# Side-chain substitutions in a minibinder against an ANTAR domain-containing protein

The target is an ANTAR domain-containing protein from Alphaproteobacteria, and the sequence used here may represent just one domain of it. Its binding site is a largely helical surface, where alanine, valine and leucine side chains are bordered by polar and charged residues. The binder is a 73-residue miniprotein that meets this surface with its helices 1 and 3.

Target sequence: MSDRHELGRRMAEQLYAAERAVDLAVAEVSDLAAMMTRGRMEHGIAAVVGQEALERVVECSGVLTRARRALVDGHRQLARDARAMQIAWTALGGPGETKPAEDGPRVGAVGRLRQVA

Starting binder sequence: SDDDDEARIVAFVILVQQKIRQAKENGASPETIEKIMGETFSRFLRDSSPSATGAAAAVVAVLRRELEKEKKK

All structures are computed, and the effect of each substitution is inferred from a prediction for the modelled interface, with nothing measured. Substitutions are always in the binder. Each design is built on and compared with the best one so far, called the reference, which is initially the starting sequence.

## Polar contacts of helices 1 and 3

Design 1 combines Ala7→Trp, Ile14→His, Gln17→Met and Arg65→Lys, and its predicted effect is to reduce binding. In the reference, binder Gln17 hydrogen-bonds to the backbone of target Ala17 and Ala18, and binder Arg65 forms a salt bridge with target Glu28. Binder Ile14 has a backbone hydrogen bond to target Gln14, while binder Ala7 only grazes target Val116. The variant cannot be placed reliably on the target. Lysine keeps the charge of arginine, whereas methionine cannot reproduce the hydrogen bonding of an amide, but no single substitution can be held responsible.

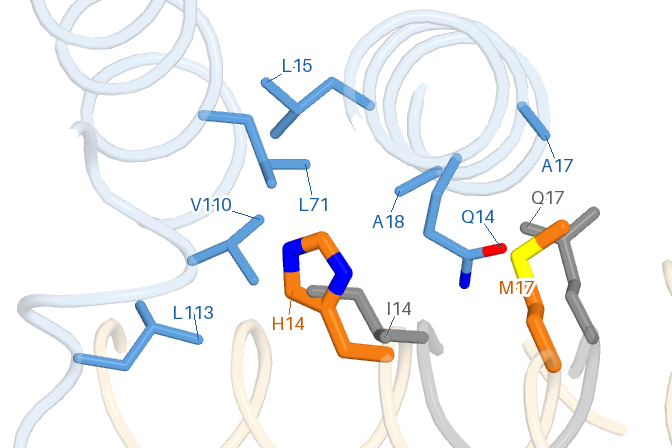
Gln17→Met and Ile14→His near target Gln14, Ala17 and Ala18, with old side chains in gray, new ones in orange and target residues in blue. Dashes in these pictures mark polar contacts in a single prediction; some don't hold up in repeat predictions, and the text doesn't count them.

Design 2, carrying Arg21→Tyr and Arg65→Phe, is expected to lose affinity for the target. Binder Arg21 hydrogen-bonds to target Gln14, whereas the tyrosine rests against target Arg10 and bonds to it instead. Phenylalanine cannot pair with target Glu28 and finds no lasting contact. Binder Glu66 gains packing on target Leu24, but the bonds from binder Ile14 to target Gln14 and from binder Gln17 to target Ala18 disappear. The new contacts apparently fail to compensate for the polar ones given up.

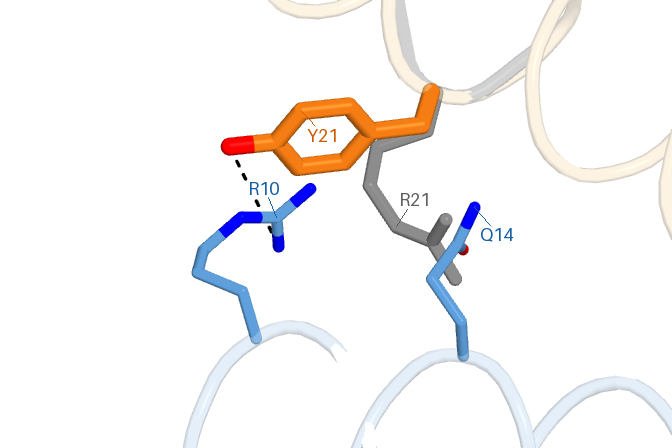
Arg21→Tyr beside target Arg10 and Gln14, with the old binder superposed on the new pose.

For design 3, Ile14→Ser with Val62→Asn, the prediction is a large loss of affinity. Binder Val62 ordinarily lies against target Leu24 and Ala25, a nonpolar patch with little to offer an asparagine amide. Serine could in principle keep the backbone bond from binder position 14 to target Gln14, but it removes hydrophobic bulk. Either change may contribute, and the model yields no dependable complex.

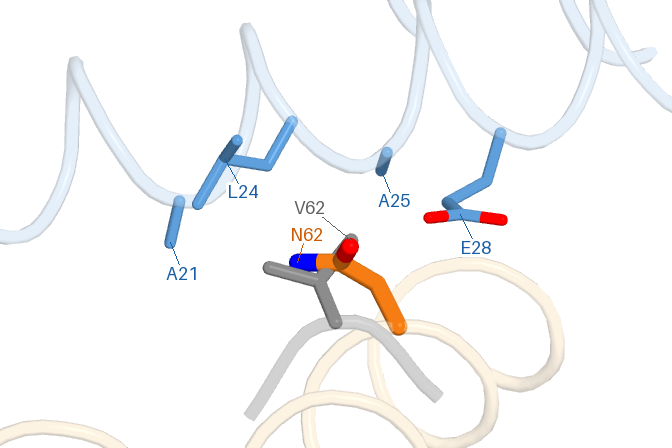
Val62→Asn facing target Ala21, Leu24, Ala25 and Glu28.

Design 4 introduces Asp2→Gln, Gln17→Leu, Val59→Trp and Arg65→Tyr, which together sharply reduce modelled binding. The substitutions remove the charges that pair binder Asp2 with target Arg66 and binder Arg65 with target Glu28, along with the amide of binder Gln17. They also put a large ring where binder Val59 only brushes target Ala25 and Leu64. The binding geometry becomes uncertain, so lost polar contacts cannot be distinguished from crowding.

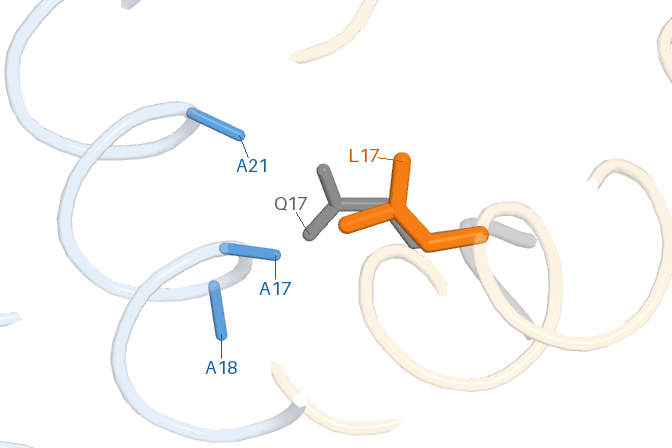
Gln17→Leu near target Ala17, Ala18 and Ala21, with the variant superposed on the earlier design's pose.

Design 5, the single substitution Gln17→Ser, is predicted to lose much of its affinity. Glutamine lies along target Ala17 and reaches the backbone of both this residue and target Ala18. Serine is also polar but considerably shorter, and with it no convincing bound arrangement emerges. Because the change is isolated, it suggests that reach matters here as well as polarity. An alanine side chain cannot form hydrogen bonds, so a polar partner has to extend to the main chain.

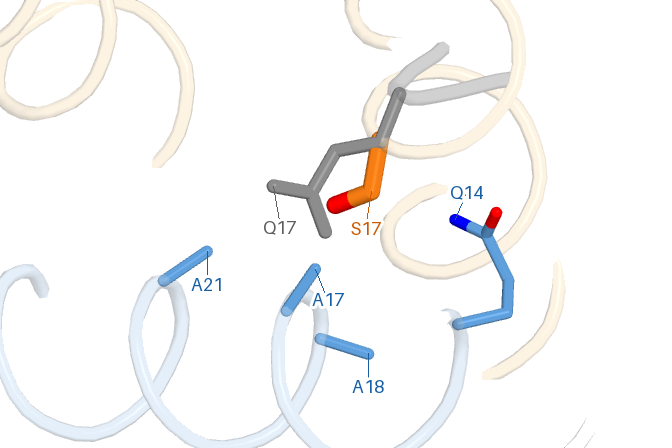
Gln17→Ser beside target Gln14, Ala17, Ala18 and Ala21.

## The nonpolar centre and its neighbours

Design 6, Ile9→Leu, gives a predicted gain in affinity. Isoleucine contacts target Val63 and Ala67, and leucine keeps these while also reaching target Leu64. The two side chains are isomers, but leucine branches farther from the backbone and is generally better suited to a helix. The gain plausibly reflects a closer fit to this nonpolar patch, although binder Glu6 also acquires a salt bridge with target Arg66. This design becomes the reference.

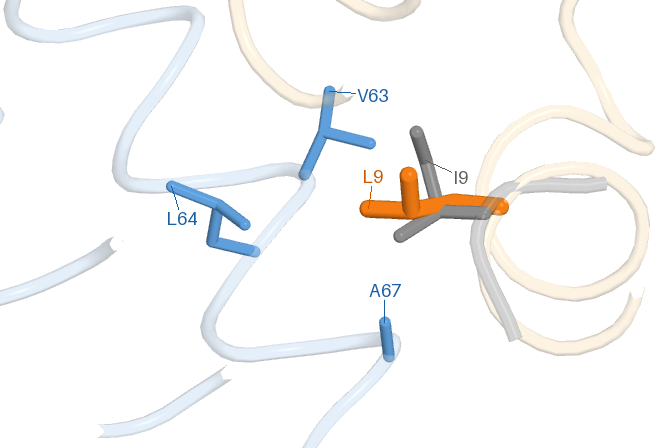
Ile9→Leu against target Val63, Leu64 and Ala67.

In design 7, the computed effect of Val62→Ile is to weaken binding. Isoleucine retains the contacts of valine with target Leu24 and Ala25 and extends to target Glu28, while binder Asp2 gains packing on target Arg66. These additions do not themselves explain the decline. One possibility is that the extra carbon is poorly accommodated next to a charged residue at a site that valine already fills. Valine is retained.

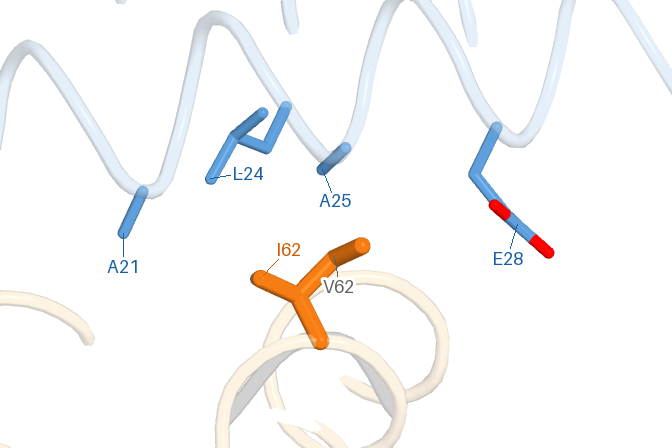
Val62→Ile beside target Ala21, Leu24, Ala25 and Glu28.

Design 8, with Leu9→Asn, Val10→Leu, Ala52→Met and Gly54→Met, is expected to bind far more weakly. Asparagine brings a polar group to the patch formed by target Val63, Leu64 and Ala67. The other substitutions add bulk where binder Val10 meets target Ala67 and Leu71, and where binder Ala52 and Gly54 lightly touch target Val63 and Cys60, respectively. The variant has no well-defined placement, and both burial of an amide and overfilling are possible causes.

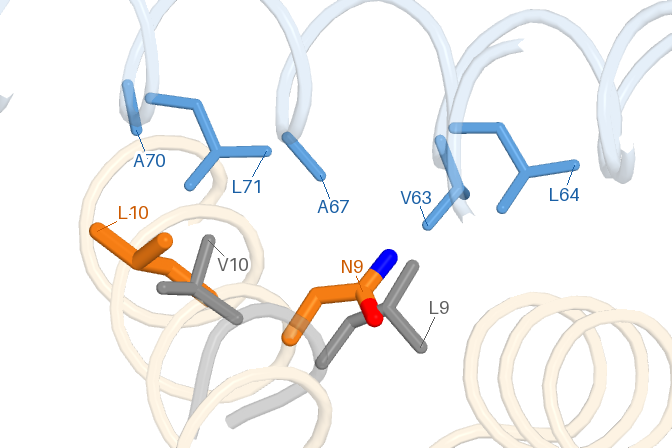
Leu9→Asn and Val10→Leu near target Val63, Leu64, Ala67, Ala70 and Leu71.

Design 9 pairs Glu6→Tyr with Ala55→Gly, and the result is a steep fall in predicted affinity. Binder Glu6 lies against target Arg66 and forms a salt bridge with it, and binder Ala55 sets its methyl group against target Val63 and Leu64. Tyrosine replaces the acid with a bulky ring, while glycine removes the methyl group and tends to destabilize helices. Without a trustworthy model of the complex, these effects remain unresolved.

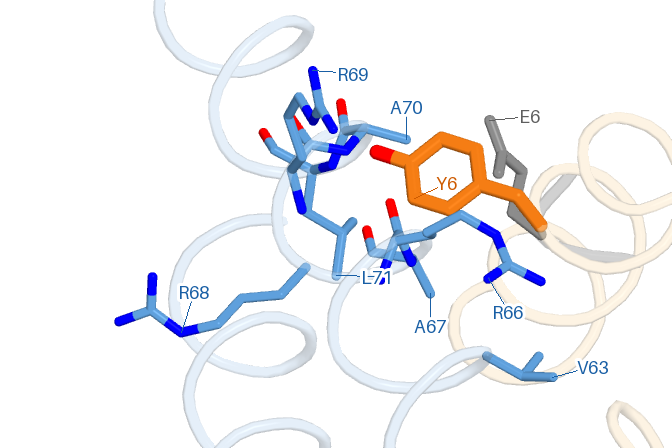
Glu6→Tyr near target Arg66, Ala67, Arg69 and Ala70, with the variant superposed on the earlier design's pose.

## The edges of the interface

Design 10 contains Asp2→Pro and Ser51→Ala, and their predicted effect is to improve binding. Binder Asp2 has no persistent target contact in the current reference, and proline makes only a glancing one with target Arg66. Alanine at binder position 51 keeps the packing of serine on target Glu59 but gives up its hydrogen bond. The contacts therefore do not account for the gain. Proline suits the first turn of a helix and alanine favors helical structure, so a better-ordered binder is one possible explanation. Both substitutions pass into the new reference.

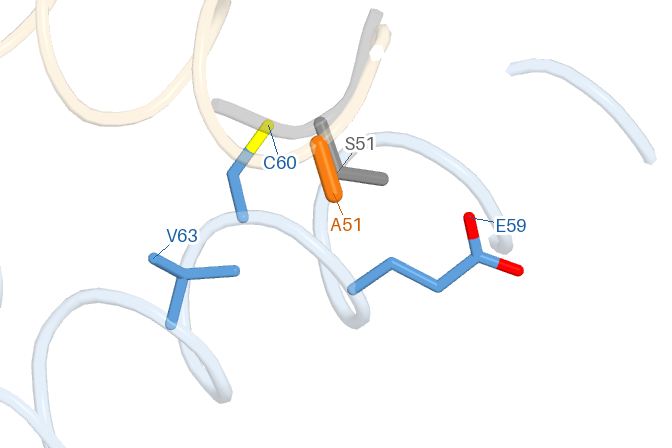
Ser51→Ala beside target Glu59, Cys60 and Val63.

Design 11, Ala7→Asp, is expected to keep about the affinity of the reference. Neither alanine nor aspartate maintains a target contact here, which is consistent with an exposed position that tolerates a charge. The reference is unchanged.

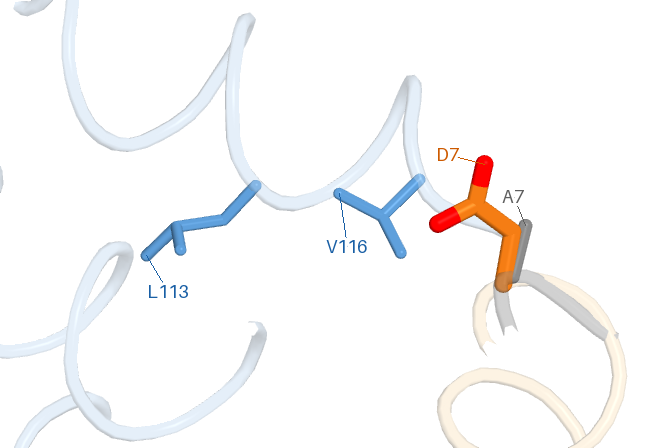
Ala7→Asp with target Leu113 and Val116.

Design 12 combines Glu6→Ala, Ala7→Asp, Ala11→Gly and Gln18→Lys for a predicted affinity gain. Binder position 6 stays against target Arg66 and exchanges its contact with target Ala70 for one with target Ala67. Binder Asp7 now makes a backbone hydrogen bond with target Arg112, which Gly11 lightly touches, although neither position previously held a contact. Where binder Gln18 only grazed target Gln14, the long lysine lies along target Val116 and hydrogen-bonds to its backbone.

Elsewhere, binder Pro2 settles against target Arg66 and binder Gln17 gains a hydrogen bond to target Gln14, while binder Val13 loses contact with target Val22. Closer engagement of the target's C-terminal helix may underlie the improvement. Ala7→Asp has little effect alone, so any benefit it brings probably depends on the accompanying changes. All four substitutions are carried into the new reference.

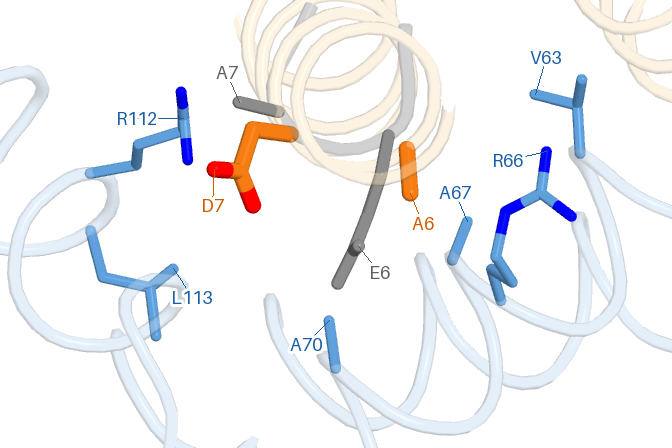
Glu6→Ala and Ala7→Asp near target Arg66, Ala67, Ala70, Arg112 and Leu113.

## Positions along both binding helices

Design 13 introduces Arg21→His, Val62→Phe, Arg65→Tyr and Glu66→Leu, which greatly reduce computed binding. Binder Arg65 and Glu66 form salt bridges with target Glu28 and Arg20, respectively, and neither replacement can do so. Phenylalanine is much larger than the valine lying on target Leu24 and Ala25, and histidine is shorter than the arginine that reaches target Gln14. The model does not settle on a complex, and the contributions cannot be separated.

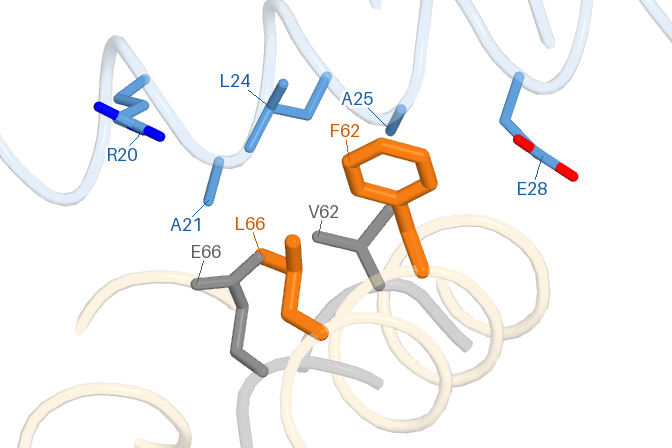
Val62→Phe and Glu66→Leu facing target Arg20, Leu24, Ala25 and Glu28.

Design 14, comprising Pro2→Ala, Arg8→Gly, Leu9→Tyr and Gln17→Met, is predicted to lose substantial affinity. In the reference, binder Pro2 rests on target Arg66 and makes a backbone hydrogen bond with it, while binder Arg8 has only marginal contact with target Arg112. The variant, whose placement is unreliable, puts a polar aromatic ring at the patch around target Val63 and Leu64. It also removes the amide that bonds to target Gln14, Ala17 and Ala18. Either could be costly, as could a glycine within helix 1.

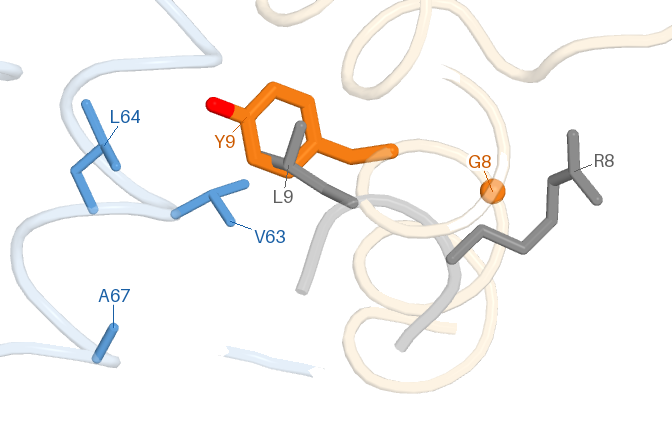
Leu9→Tyr and Arg8→Gly, shown with target Val63, Leu64 and Ala67.

For design 15, Asp3→Glu, the predicted affinity is about level with the reference. Both acids merely skim target Arg66, so the added length creates no new interaction. Aspartate is kept.

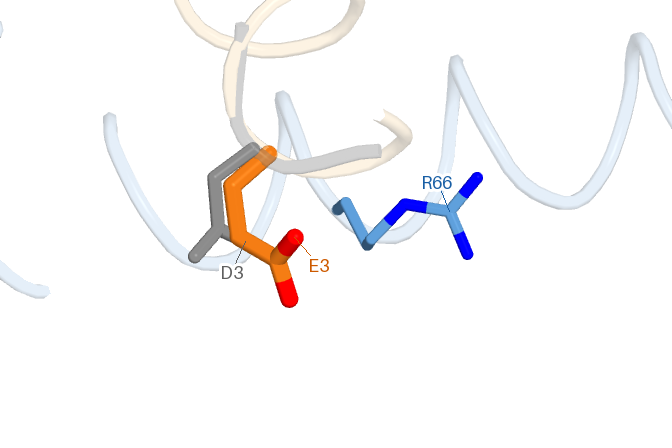
Asp3→Glu beside target Arg66.

In design 16, Lys69→Glu does essentially nothing to modelled binding. Neither side chain has a sustained contact with the target, which probably explains why a charge reversal is tolerated. The reference keeps its lysine.

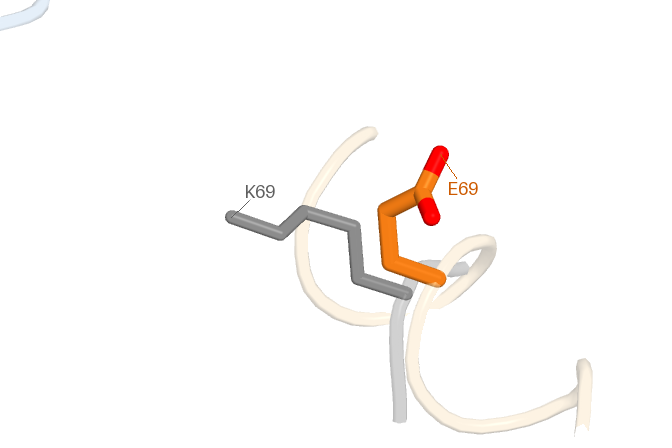
Lys69→Glu, with no target residue near enough to be drawn.

Design 17, with Ala6→Trp, Val10→Ile, Val59→Asp and Val62→Arg, is expected to bind much less tightly. Binder Ala6 sits against target Arg66 and Ala67, and binder Val10 against target Ala67, Leu71 and Ala109, so both replacements add volume at occupied sites. The other substitutions bring charges to nonpolar surface, where binder Val59 brushes target Ala25 and Leu64 and binder Val62 covers target Leu24 and Ala25. No credible binding mode results, and crowding or buried charge could each contribute.

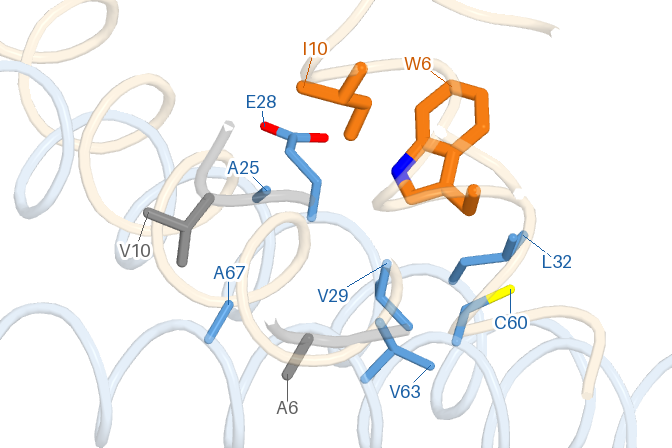
Ala6→Trp and Val10→Ile, with target residues including Cys60, Val63 and Ala67, and the variant superposed on the earlier design's pose.

Design 18, Leu9→Trp alone, gives a large predicted loss of affinity. Leucine fits against target Val63, Leu64 and Ala67, whereas the tryptophan variant cannot be positioned with any certainty. Hydrophobicity alone thus appears insufficient, and the rigid indole is probably too large. A preference for a medium-sized aliphatic residue would also fit the results with isoleucine and with the combinations containing asparagine or tyrosine.

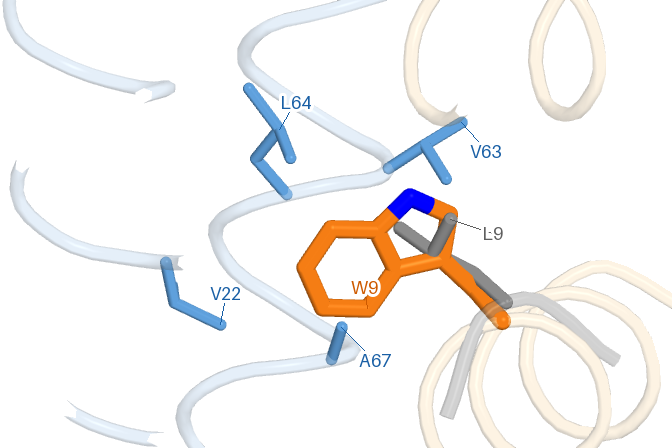
Leu9→Trp near target Val22, Val63, Leu64 and Ala67.

## The complete interface

Design 12 is the best overall, with a confidently modelled interface and predicted binding far better than at the start. It carries Asp2→Pro, Glu6→Ala, Ala7→Asp, Ile9→Leu, Ala11→Gly, Gln18→Lys and Ser51→Ala.

Final binder sequence: SPDDDADRLVGFVILVQKKIRQAKENGASPETIEKIMGETFSRFLRDSSPAATGAAAAVVAVLRRELEKEKKK

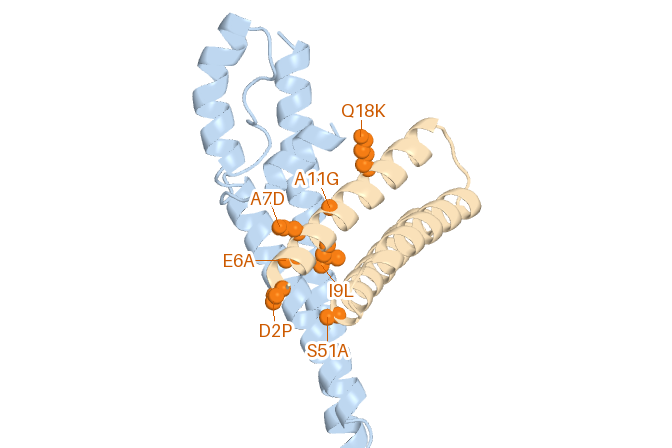
The whole final complex, with the target in pale blue, the binder in pale orange and side chains that differ from the start as orange spheres.

The predictions favor a centre of small and medium aliphatic side chains. Single substitutions support leucine at binder position 9, against target Val63, Leu64 and Ala67, and valine at position 62, against target Leu24 and Ala25. Binder Ala6, Val10, Val13, Ala55 and Ala58 complete this surface, although their individual roles are not isolated.

Around the centre, the predictions favor polar side chains long enough to reach their partners. The clearest case is binder Gln17, which bonds to target Gln14 and the backbone of target Ala17 and Ala18. Combined changes and modelled contacts also support keeping binder Arg21 for target Gln14, binder Arg65 for target Glu28 and binder Glu66 for target Arg20. Binder Asp7, Ile14 and Lys18 engage the target's C-terminal helix, and Pro2 and Ala51 are favored as a pair.

The changes to avoid, according to the predictions, are shortening binder Gln17, enlarging Val62 and placing tryptophan at position 9. Combinations that put bulky, polar or charged groups into the nonpolar centre, or that replace Arg65, also fare poorly. The substitutions tested at peripheral binder positions 3 and 69 make little predicted difference.